# A minibinder and the surface of a DUF2947 protein

The target is a DUF2947 domain-containing protein from Ferrimonas, and the sequence used here may be a single domain of it. Its binding site is built largely from loops and mixes aromatic side chains with charged ones, most of them acidic.

Target sequence: MKYSDFSLYPYLWVFKRDDMGVDPVDMDQIKPLTPRAADELWQAQISKNGNHCTDLRKGDWAKNQNTWTTETRWDHAFEADDSALPEAVGEQLEWDPNTVVWICYGSDHVVETNWRVFRRNWKCFLFADEAALVIGKRRQQALFFVDDTTLRIGNRPG

Starting binder, a helical design of 64 residues: MDYLERNFSIIIKADLSNEELVEDFISFFLSSLYFAKSEETVERIKELFEIYSPKLIEKLKENQ

Modelled complex:
Amino acid sequence: MKYSDFSLYPYLWVFKRDDMGVDPVDMDQIKPLTPRAADELWQAQISKNGNHCTDLRKGDWAKNQNTWTTETRWDHAFEADDSALPEAVGEQLEWDPNTVVWICYGSDHVVETNWRVFRRNWKCFLFADEAALVIGKRRQQALFFVDDTTLRIGNRPG
Amino acid sequence: MDYLERNFSIIIKADLSNEELVEDFISFFLSSLYFAKSEETVERIKELFEIYSPKLIEKLKENQ
């Protein structure tokens, strides 16, 4: 996996905002992929022909309604004063804190981190874009932040 | 879209210094343009920048 220099990541400023409180140890674990590496991962795991979470194509697994077992809202949790994800996420995802996760916004925009860092700082990741697919390395479960209010939880194929 | 306007609103409402408010405002404008996928999105970002710039200026005056 090839990573971009985080100091040049266009949304670095979001993680550095004084009112976000991102722990320096967590900051060291946030690794934007190079555009080429992001595209390779996106084509392999998300979509051959779509290039953004809002522009997925027919046949992409995330467009299949059978992928998604739970739909909930995330906007109230985002507006809350704490860092908690919507309750349904903690109830359904049993990922180890060290699980490698990819936050996939589009074919040229994928950020790698781990489950602990995402859980603690998810509002930063969703401040940068309202739509994102979150997948775990070698995990079938997925999160889809579909738009500004809707979160889907489900299982991707194979 | 909605997240673009939401984020402009959050930025100008933050309890931060004037320097931080301006820096975050410009940073969001530039970073959202960097990732914009269409001319329509670019035009929406520019429109919101024009709408929210006077609101930011009012916040800066209140902080003085």

All structures here, and all judgments of stronger, weaker or unchanged binding, are computed rather than measured. Each variant is made from and compared with the reference, meaning the best design so far.

## Helix 1 and the target's F127 region

The first substitution is Y to F at position 3, where the binder's tyrosine lies against target D129 and E130. The change boosts predicted affinity, and the variant becomes the reference. Phenylalanine keeps the same neighbours, which suggests that the hydroxyl contributes little and may be costly to strip of water.

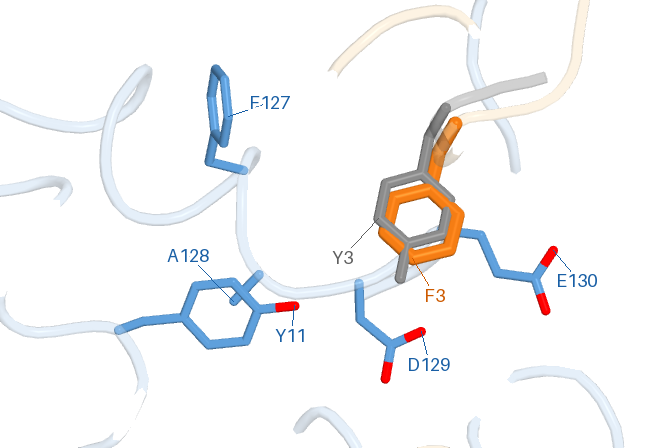
Y to F at position 3, with the old side chain gray, the new one orange, and target residues including D129 and E130 blue. Each close-up shows one of several predicted models, with close polar atoms joined by dashes; some don't hold up in repeat predictions, and the text doesn't count them.

Binder N7 rests on target F127 and hydrogen-bonds to its backbone. With N to F at position 7, predicted affinity falls sharply, and the reference stands. No reliable binding geometry emerges. Phenylalanine is larger and has no polar group to offer the backbone, so it probably spoils a close, directional fit.

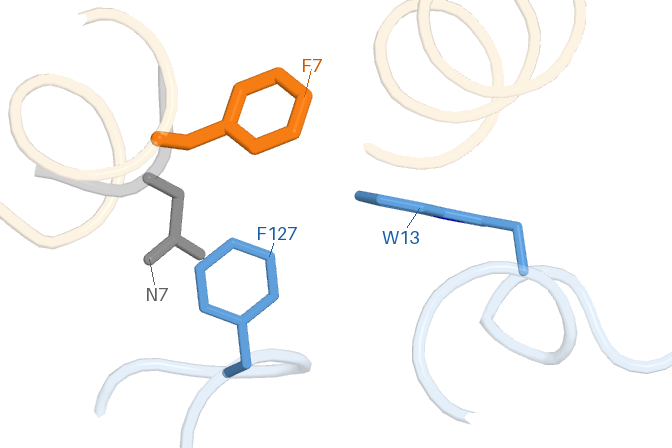
N to F at position 7, beside target W13 and F127.

## Helix 2 and the loop that follows

The binder's small S27, in helix 2, touches target W13. A variant carrying S to L at position 27 is predicted to bind far less well than the reference and is set aside. Leucine still meets W13, but binder L16 loses contact with target D19. The added bulk may prop the surfaces apart.

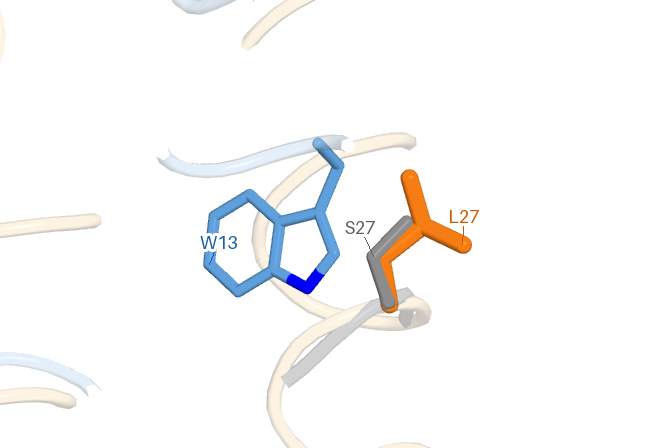
S to L at position 27, beside target W13.

The substitution K to M at position 37 replaces a loop lysine that forms a salt bridge with target D108. It severely compromises predicted affinity, so lysine stays. The variant cannot be placed on the target with confidence. Methionine has similar reach but no charge, which points to the ion pair as the missing element.

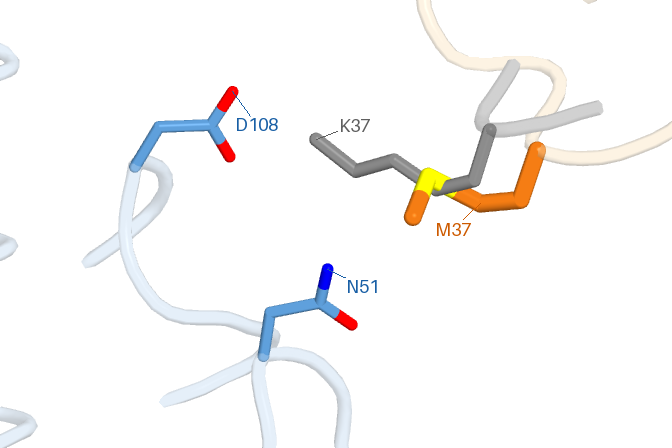
K to M at position 37, near target N51 and D108.

## Helix 1 and the connecting loops

In helix 1, binder R6 donates a hydrogen bond to the backbone of target L126. When the binder is modified by R to D at position 6, its computed affinity drops steeply, and arginine is retained. No dependable complex is found. A short, negative side chain is plausibly repelled by nearby acids such as target D148.

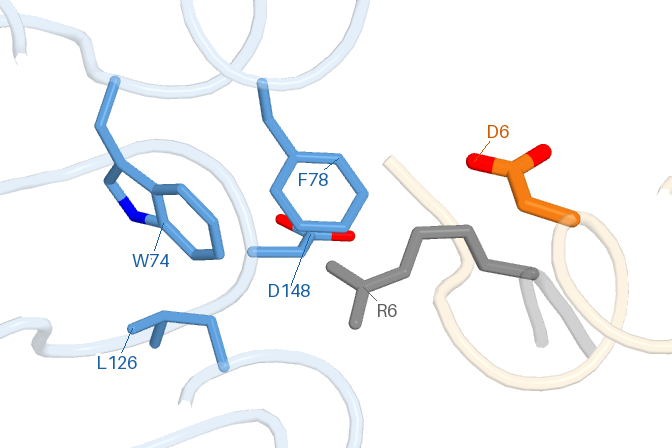
R to D at position 6, among target W74, F78, L126 and D148.

One variant combines L to F at position 16, S to N at position 32 and K to R at position 37. In the reference, L16 touches target D19, S32 grazes target Y11, and K37 pairs with target D108. The combination underperforms the reference in predicted binding and is not kept.

F16 reaches target R17 as well as D19, N32 hydrogen-bonds to target Y11, and R37 keeps the salt bridge while touching target H52. Binder F3 and S31 also gain interactions, but binder F28 parts from target Y11. That lost aromatic packing may outweigh the additions, although this variant cannot assign blame to any one substitution.

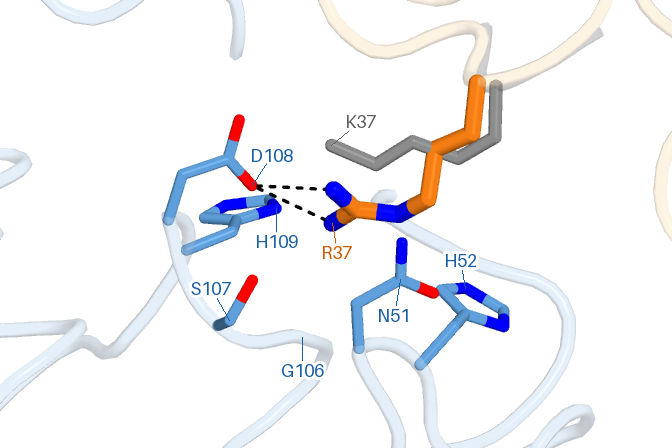
K to R at position 37, near target N51, H52, D108 and H109.

Binder A14, in the loop after helix 1, only brushes target R17 and D19. Substituting A to N at position 14 greatly weakens predicted binding, and alanine stays. The variant has no well-defined placement, and the slight original contacts do not explain so large a loss.

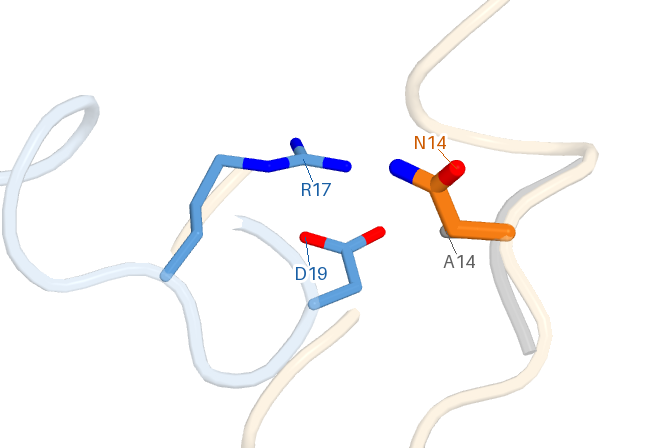
A to N at position 14, overlaid on the reference pose near target R17 and D19.

The next variant has L to F at position 16 alone, replacing the loop leucine that leans on target D19. Predicted affinity rises, and F16 is carried forward. The ring spans target R17 and D19, probably offering the arginine a broad, flat surface. The earlier triple variant's loss therefore seems to involve N32, R37 or their interplay with F16.

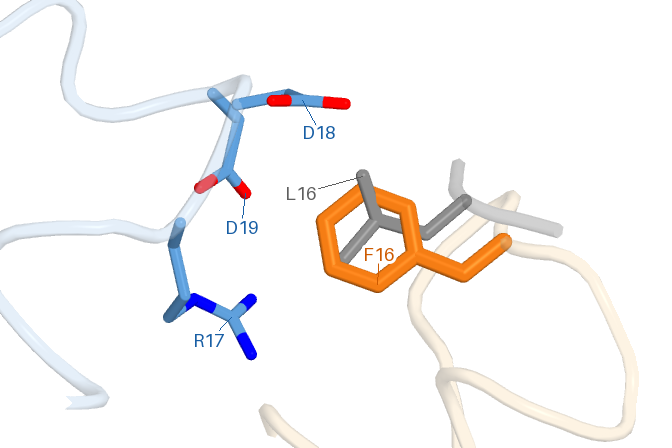
L to F at position 16, beside target R17, D18 and D19.

## The aromatic face and helix 3

Three substitutions come together here: F to V at position 16, F to Y at position 28 and Y to R at position 34. On the target, the original rings contact R17 and D19, Y11 and W13, and P10, respectively. This variant trails the reference by a wide margin in predicted binding and is dropped. Its position on the target is unresolved. Removing the rings at 16 and 34 may cost packing, and the hydroxyl at 28 may be hard to house, but these effects cannot be separated.

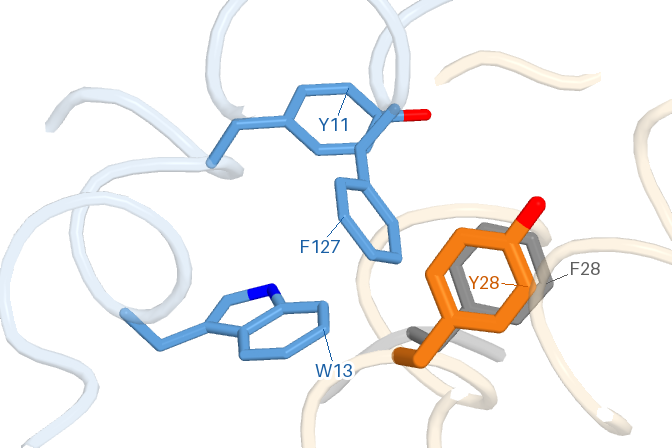
F to Y at position 28, among target Y11, W13 and F127.

Binder T41, in helix 3, has no consistent contact with the target. The substitution T to K at position 41 leaves predicted affinity about the same, and the reference is unchanged. Lysine does form a salt bridge with target E130. Its attraction may be offset by the cost of displacing water and restraining a flexible side chain.

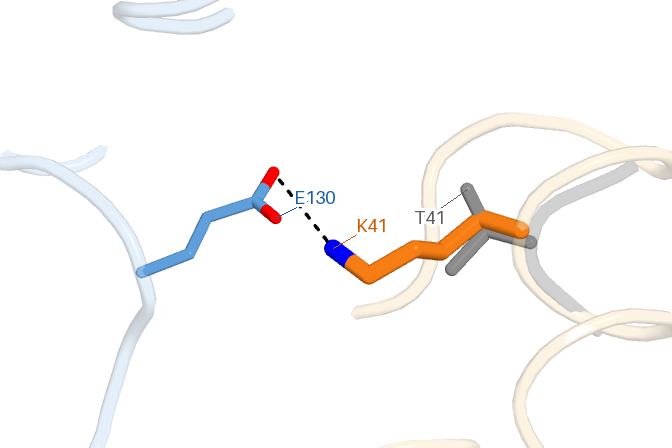
T to K at position 41, beside target E130.

## Polar side chains of helices 1 and 2

Another variant joins M to R at position 1, E to R at position 20 and S to E at position 31. Originally, M1 skims target D148, E20 sits near the like-charged target D18, and S31 nestles against target P10 and Y11 while hydrogen-bonding to W13. Predicted affinity falls sharply, and none of the changes is kept. No trustworthy complex results. Forcing a larger, charged glutamate into the serine's niche is a plausible cause, though either arginine could contribute.

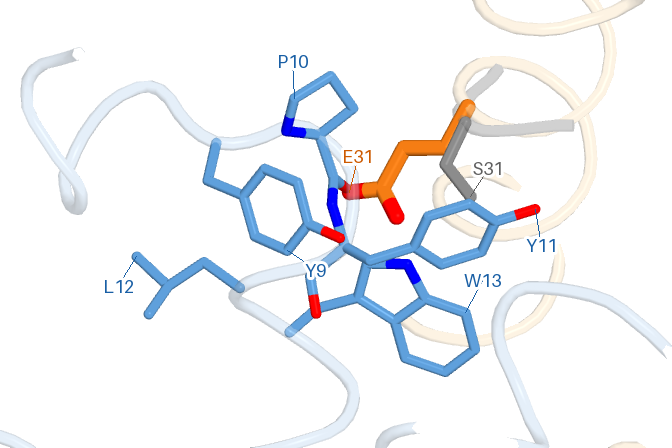
S to E at position 31, overlaid on the reference pose near target P10, Y11 and W13.

Binder D24 lies against target W13 and forms a salt bridge with target R17. Carrying D to Y at position 24, the binder falls far short of the reference in predicted affinity, so aspartate remains. The binding geometry becomes uncertain. Tyrosine removes the charge that complements R17 and may also crowd W13.

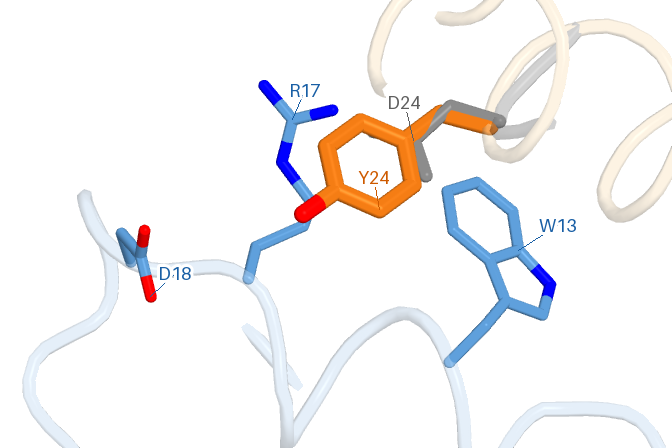
D to Y at position 24, overlaid on the reference pose near target W13, R17 and D18.

The substitution R to M at position 6 replaces an arginine that rests on target F78 and hydrogen-bonds to the backbone of target L126. It strongly reduces predicted affinity and is discarded. No convincing arrangement of the two proteins appears. Since neutral methionine fails as aspartate does, repulsion cannot be the whole explanation; arginine's positive charge or its long, flat-ended shape probably matters.

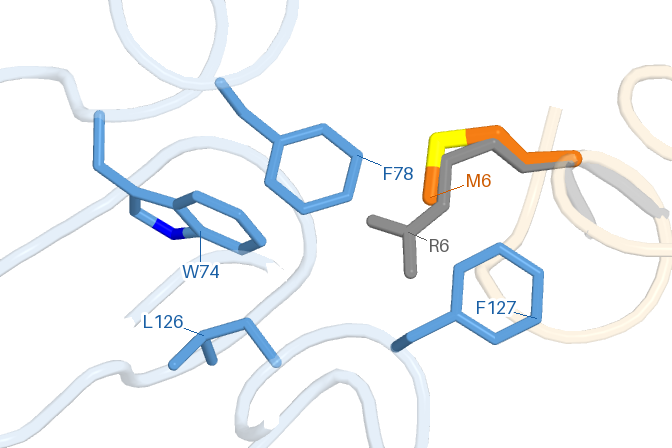
R to M at position 6, overlaid on the reference pose near target W74, F78 and L126.

With N to W at position 7, an indole replaces the amide that touches target F127 and bonds to its backbone. Computed affinity drops steeply, and asparagine stays. Tryptophan spreads across target W13, V14, R17 and F127 but lacks the hydrogen bond, and binder R6 switches its backbone partner from target L126 to D148. Both aromatic replacements at position 7 fare badly, suggesting that extra surface cannot stand in for a compact, well-placed polar group.

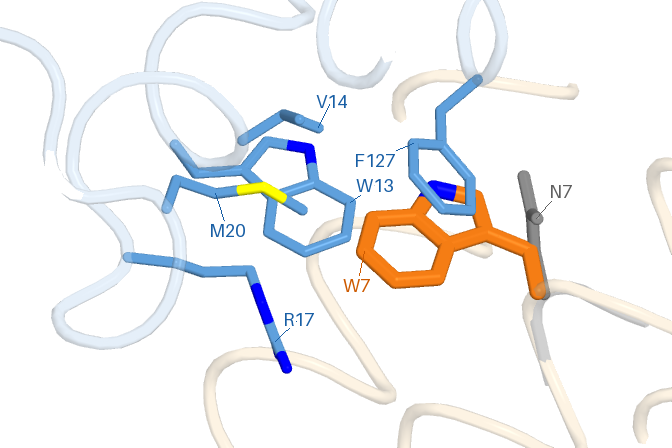
N to W at position 7, among target W13, V14, R17 and F127.

## Around the target's Y11

Binder F35, near the end of helix 2, sits among target Y9, P10, Y11 and H109. The variant with F to R at position 35 is predicted to bind far more weakly than the reference, which is retained. It finds no clear seat on the target. This cluster of rings probably suits a rigid, nonpolar partner better than a flexible, strongly hydrated one.

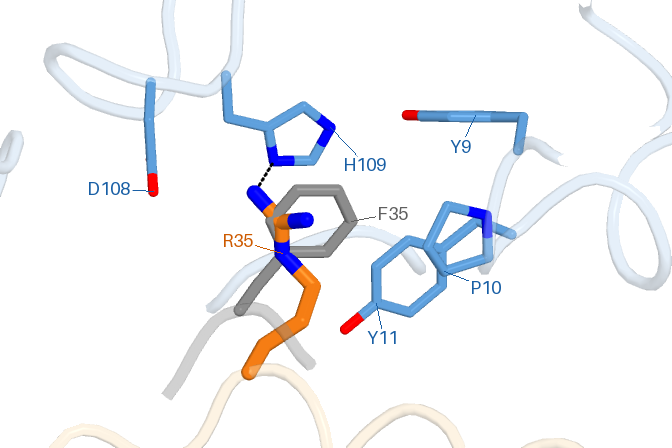
F to R at position 35, among target Y9, P10, Y11 and H109.

The next combination is F to H at position 28, S to T at position 32 and T to K at position 41. Beforehand, F28 contacts target Y11 and W13, S32 scarcely reaches Y11, and T41 has no regular partner. Together the substitutions boost predicted affinity, and all three enter the reference.

H28 keeps the contact with target W13, T32 settles against target Y11, and K41 pairs with target E130. Binder F16 also gains target D18. Threonine's extra methyl group may take over the Y11 packing that position 28 gives up. Because K41 alone makes little difference, the gain probably requires H28, T32 or both, perhaps in concert with the lysine.

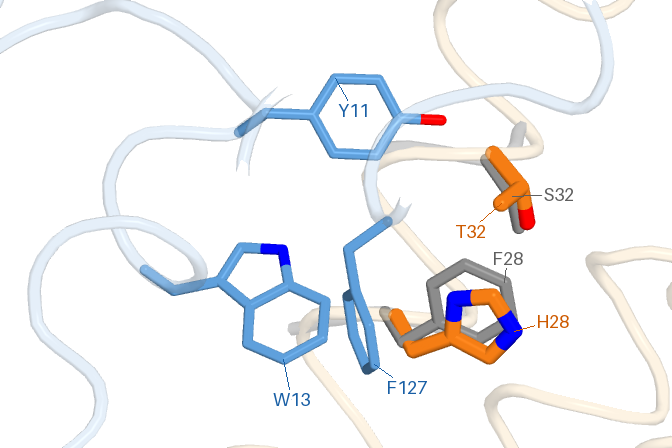
F to H at position 28 and S to T at position 32, near target Y11, W13 and F127.

## The target's F78 region and acidic loops

This variant carries R to Q at position 6, I to L at position 10 and T to M at position 32. In the reference, R6 engages target F78 and the L126 backbone, I10 touches target F127, and T32 touches target Y11. Predicted affinity falls, and the reference stands. Q6 only grazes target F78 and D148, whereas L10 retains target F127 and M32 reaches target Y11 and D129. Loss of the arginine would fit the other results at position 6, but its share is not isolated.

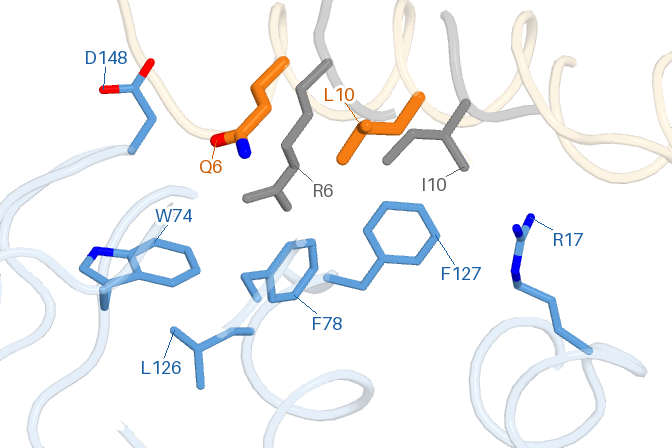
R to Q at position 6 and I to L at position 10, near target F78, L126, F127 and D148.

Binder F3 lies against target D129 and E130. A variant with F to V at position 3 outperforms the reference in predicted binding and replaces it. Valine contacts target E130, D147 and D148, and binder L4 now reaches E130 too. The smaller side chain may let helix 1 settle more snugly, continuing the trend from tyrosine to phenylalanine. Binder R6 loses its hydrogen bond to target L126, so that bond alone is unlikely to explain the arginine's value.

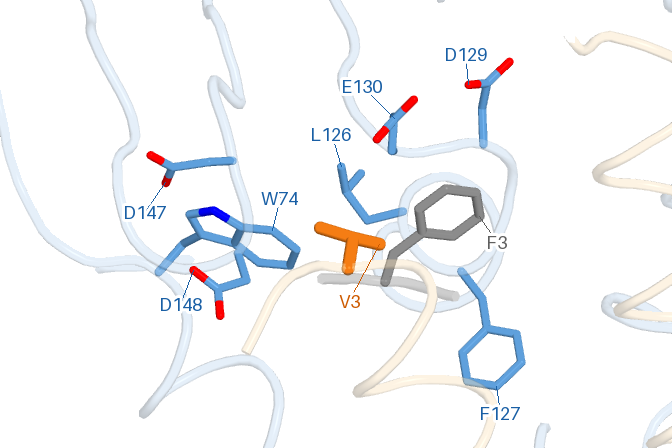
F to V at position 3, near target D129, E130, D147 and D148.

The substitution E to K at position 20 reverses the charge of a binder glutamate close to target D18. It leaves predicted affinity essentially unchanged and is not carried forward. Lysine finds no lasting partner, and binder K41 loses a salt bridge that it makes with target D129 in the reference. Either the original repulsion is weak in water, or relieving it is offset by that loss.

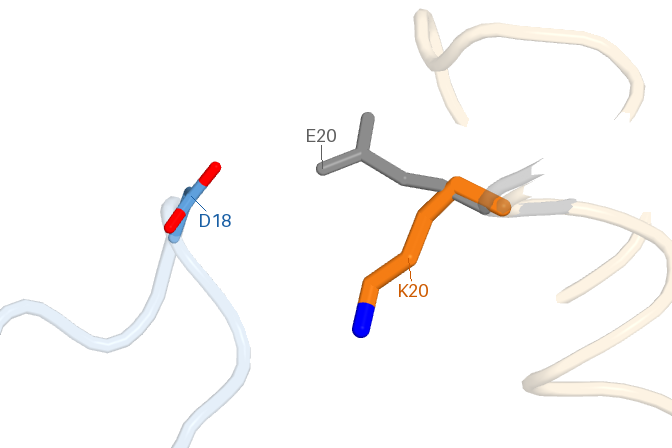
E to K at position 20, beside target D18.

## The interface as a whole

The best design is the variant that introduces V3. It differs from the start by V3, F16, H28, T32 and K41, has a confidently modelled interface, and is predicted to bind far better.

Final sequence: MDVLERNFSIIIKADFSNEELVEDFISHFLSTLYFAKSEEKVERIKELFEIYSPKLIEKLKENQ

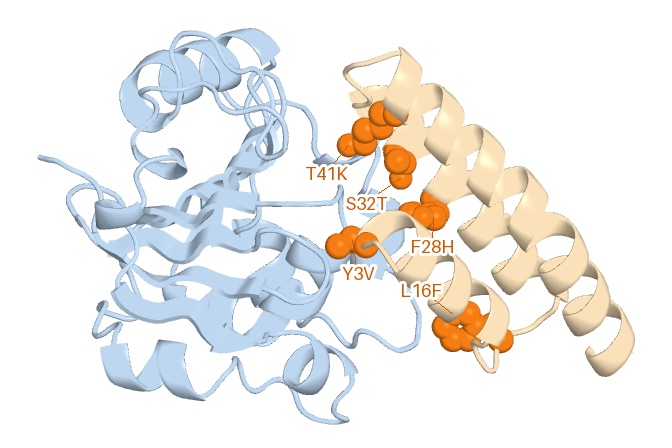
The final complex, with the target pale blue, the binder pale orange and the side chains that differ from the start as orange spheres.

On binder helix 1, the predictions favor a compact nonpolar residue at position 3, arginine at 6 against target W74 and F78, and asparagine at 7 to bond with the backbone of target F127. Binder I10 and I11 add nonpolar packing on F127, although neither is tested alone.

On helix 2, they favor small side chains at 27 and 31 beside target W13, and phenylalanine at 35 in the cluster around target P10 and Y11. Histidine at 28 and threonine at 32, which hydrogen-bonds to Y11 in the final model, are supported only as a group with K41. In the loop before this helix, alanine is preferred at 14 and an aromatic ring at 16.

The charges that appear most important at the interface are binder R6, D24 facing target R17, and K37 facing target D108. Adding lysine alone at 20 or 41 brings no clear predicted gain, despite the acids nearby. The predictions thus favor preserving the established polar contacts and adjusting the packing around them, while avoiding bulky replacements at 7, 24 and 27, loss of positive charge at 6 and 37, and a charged side chain in place of the ring at 35.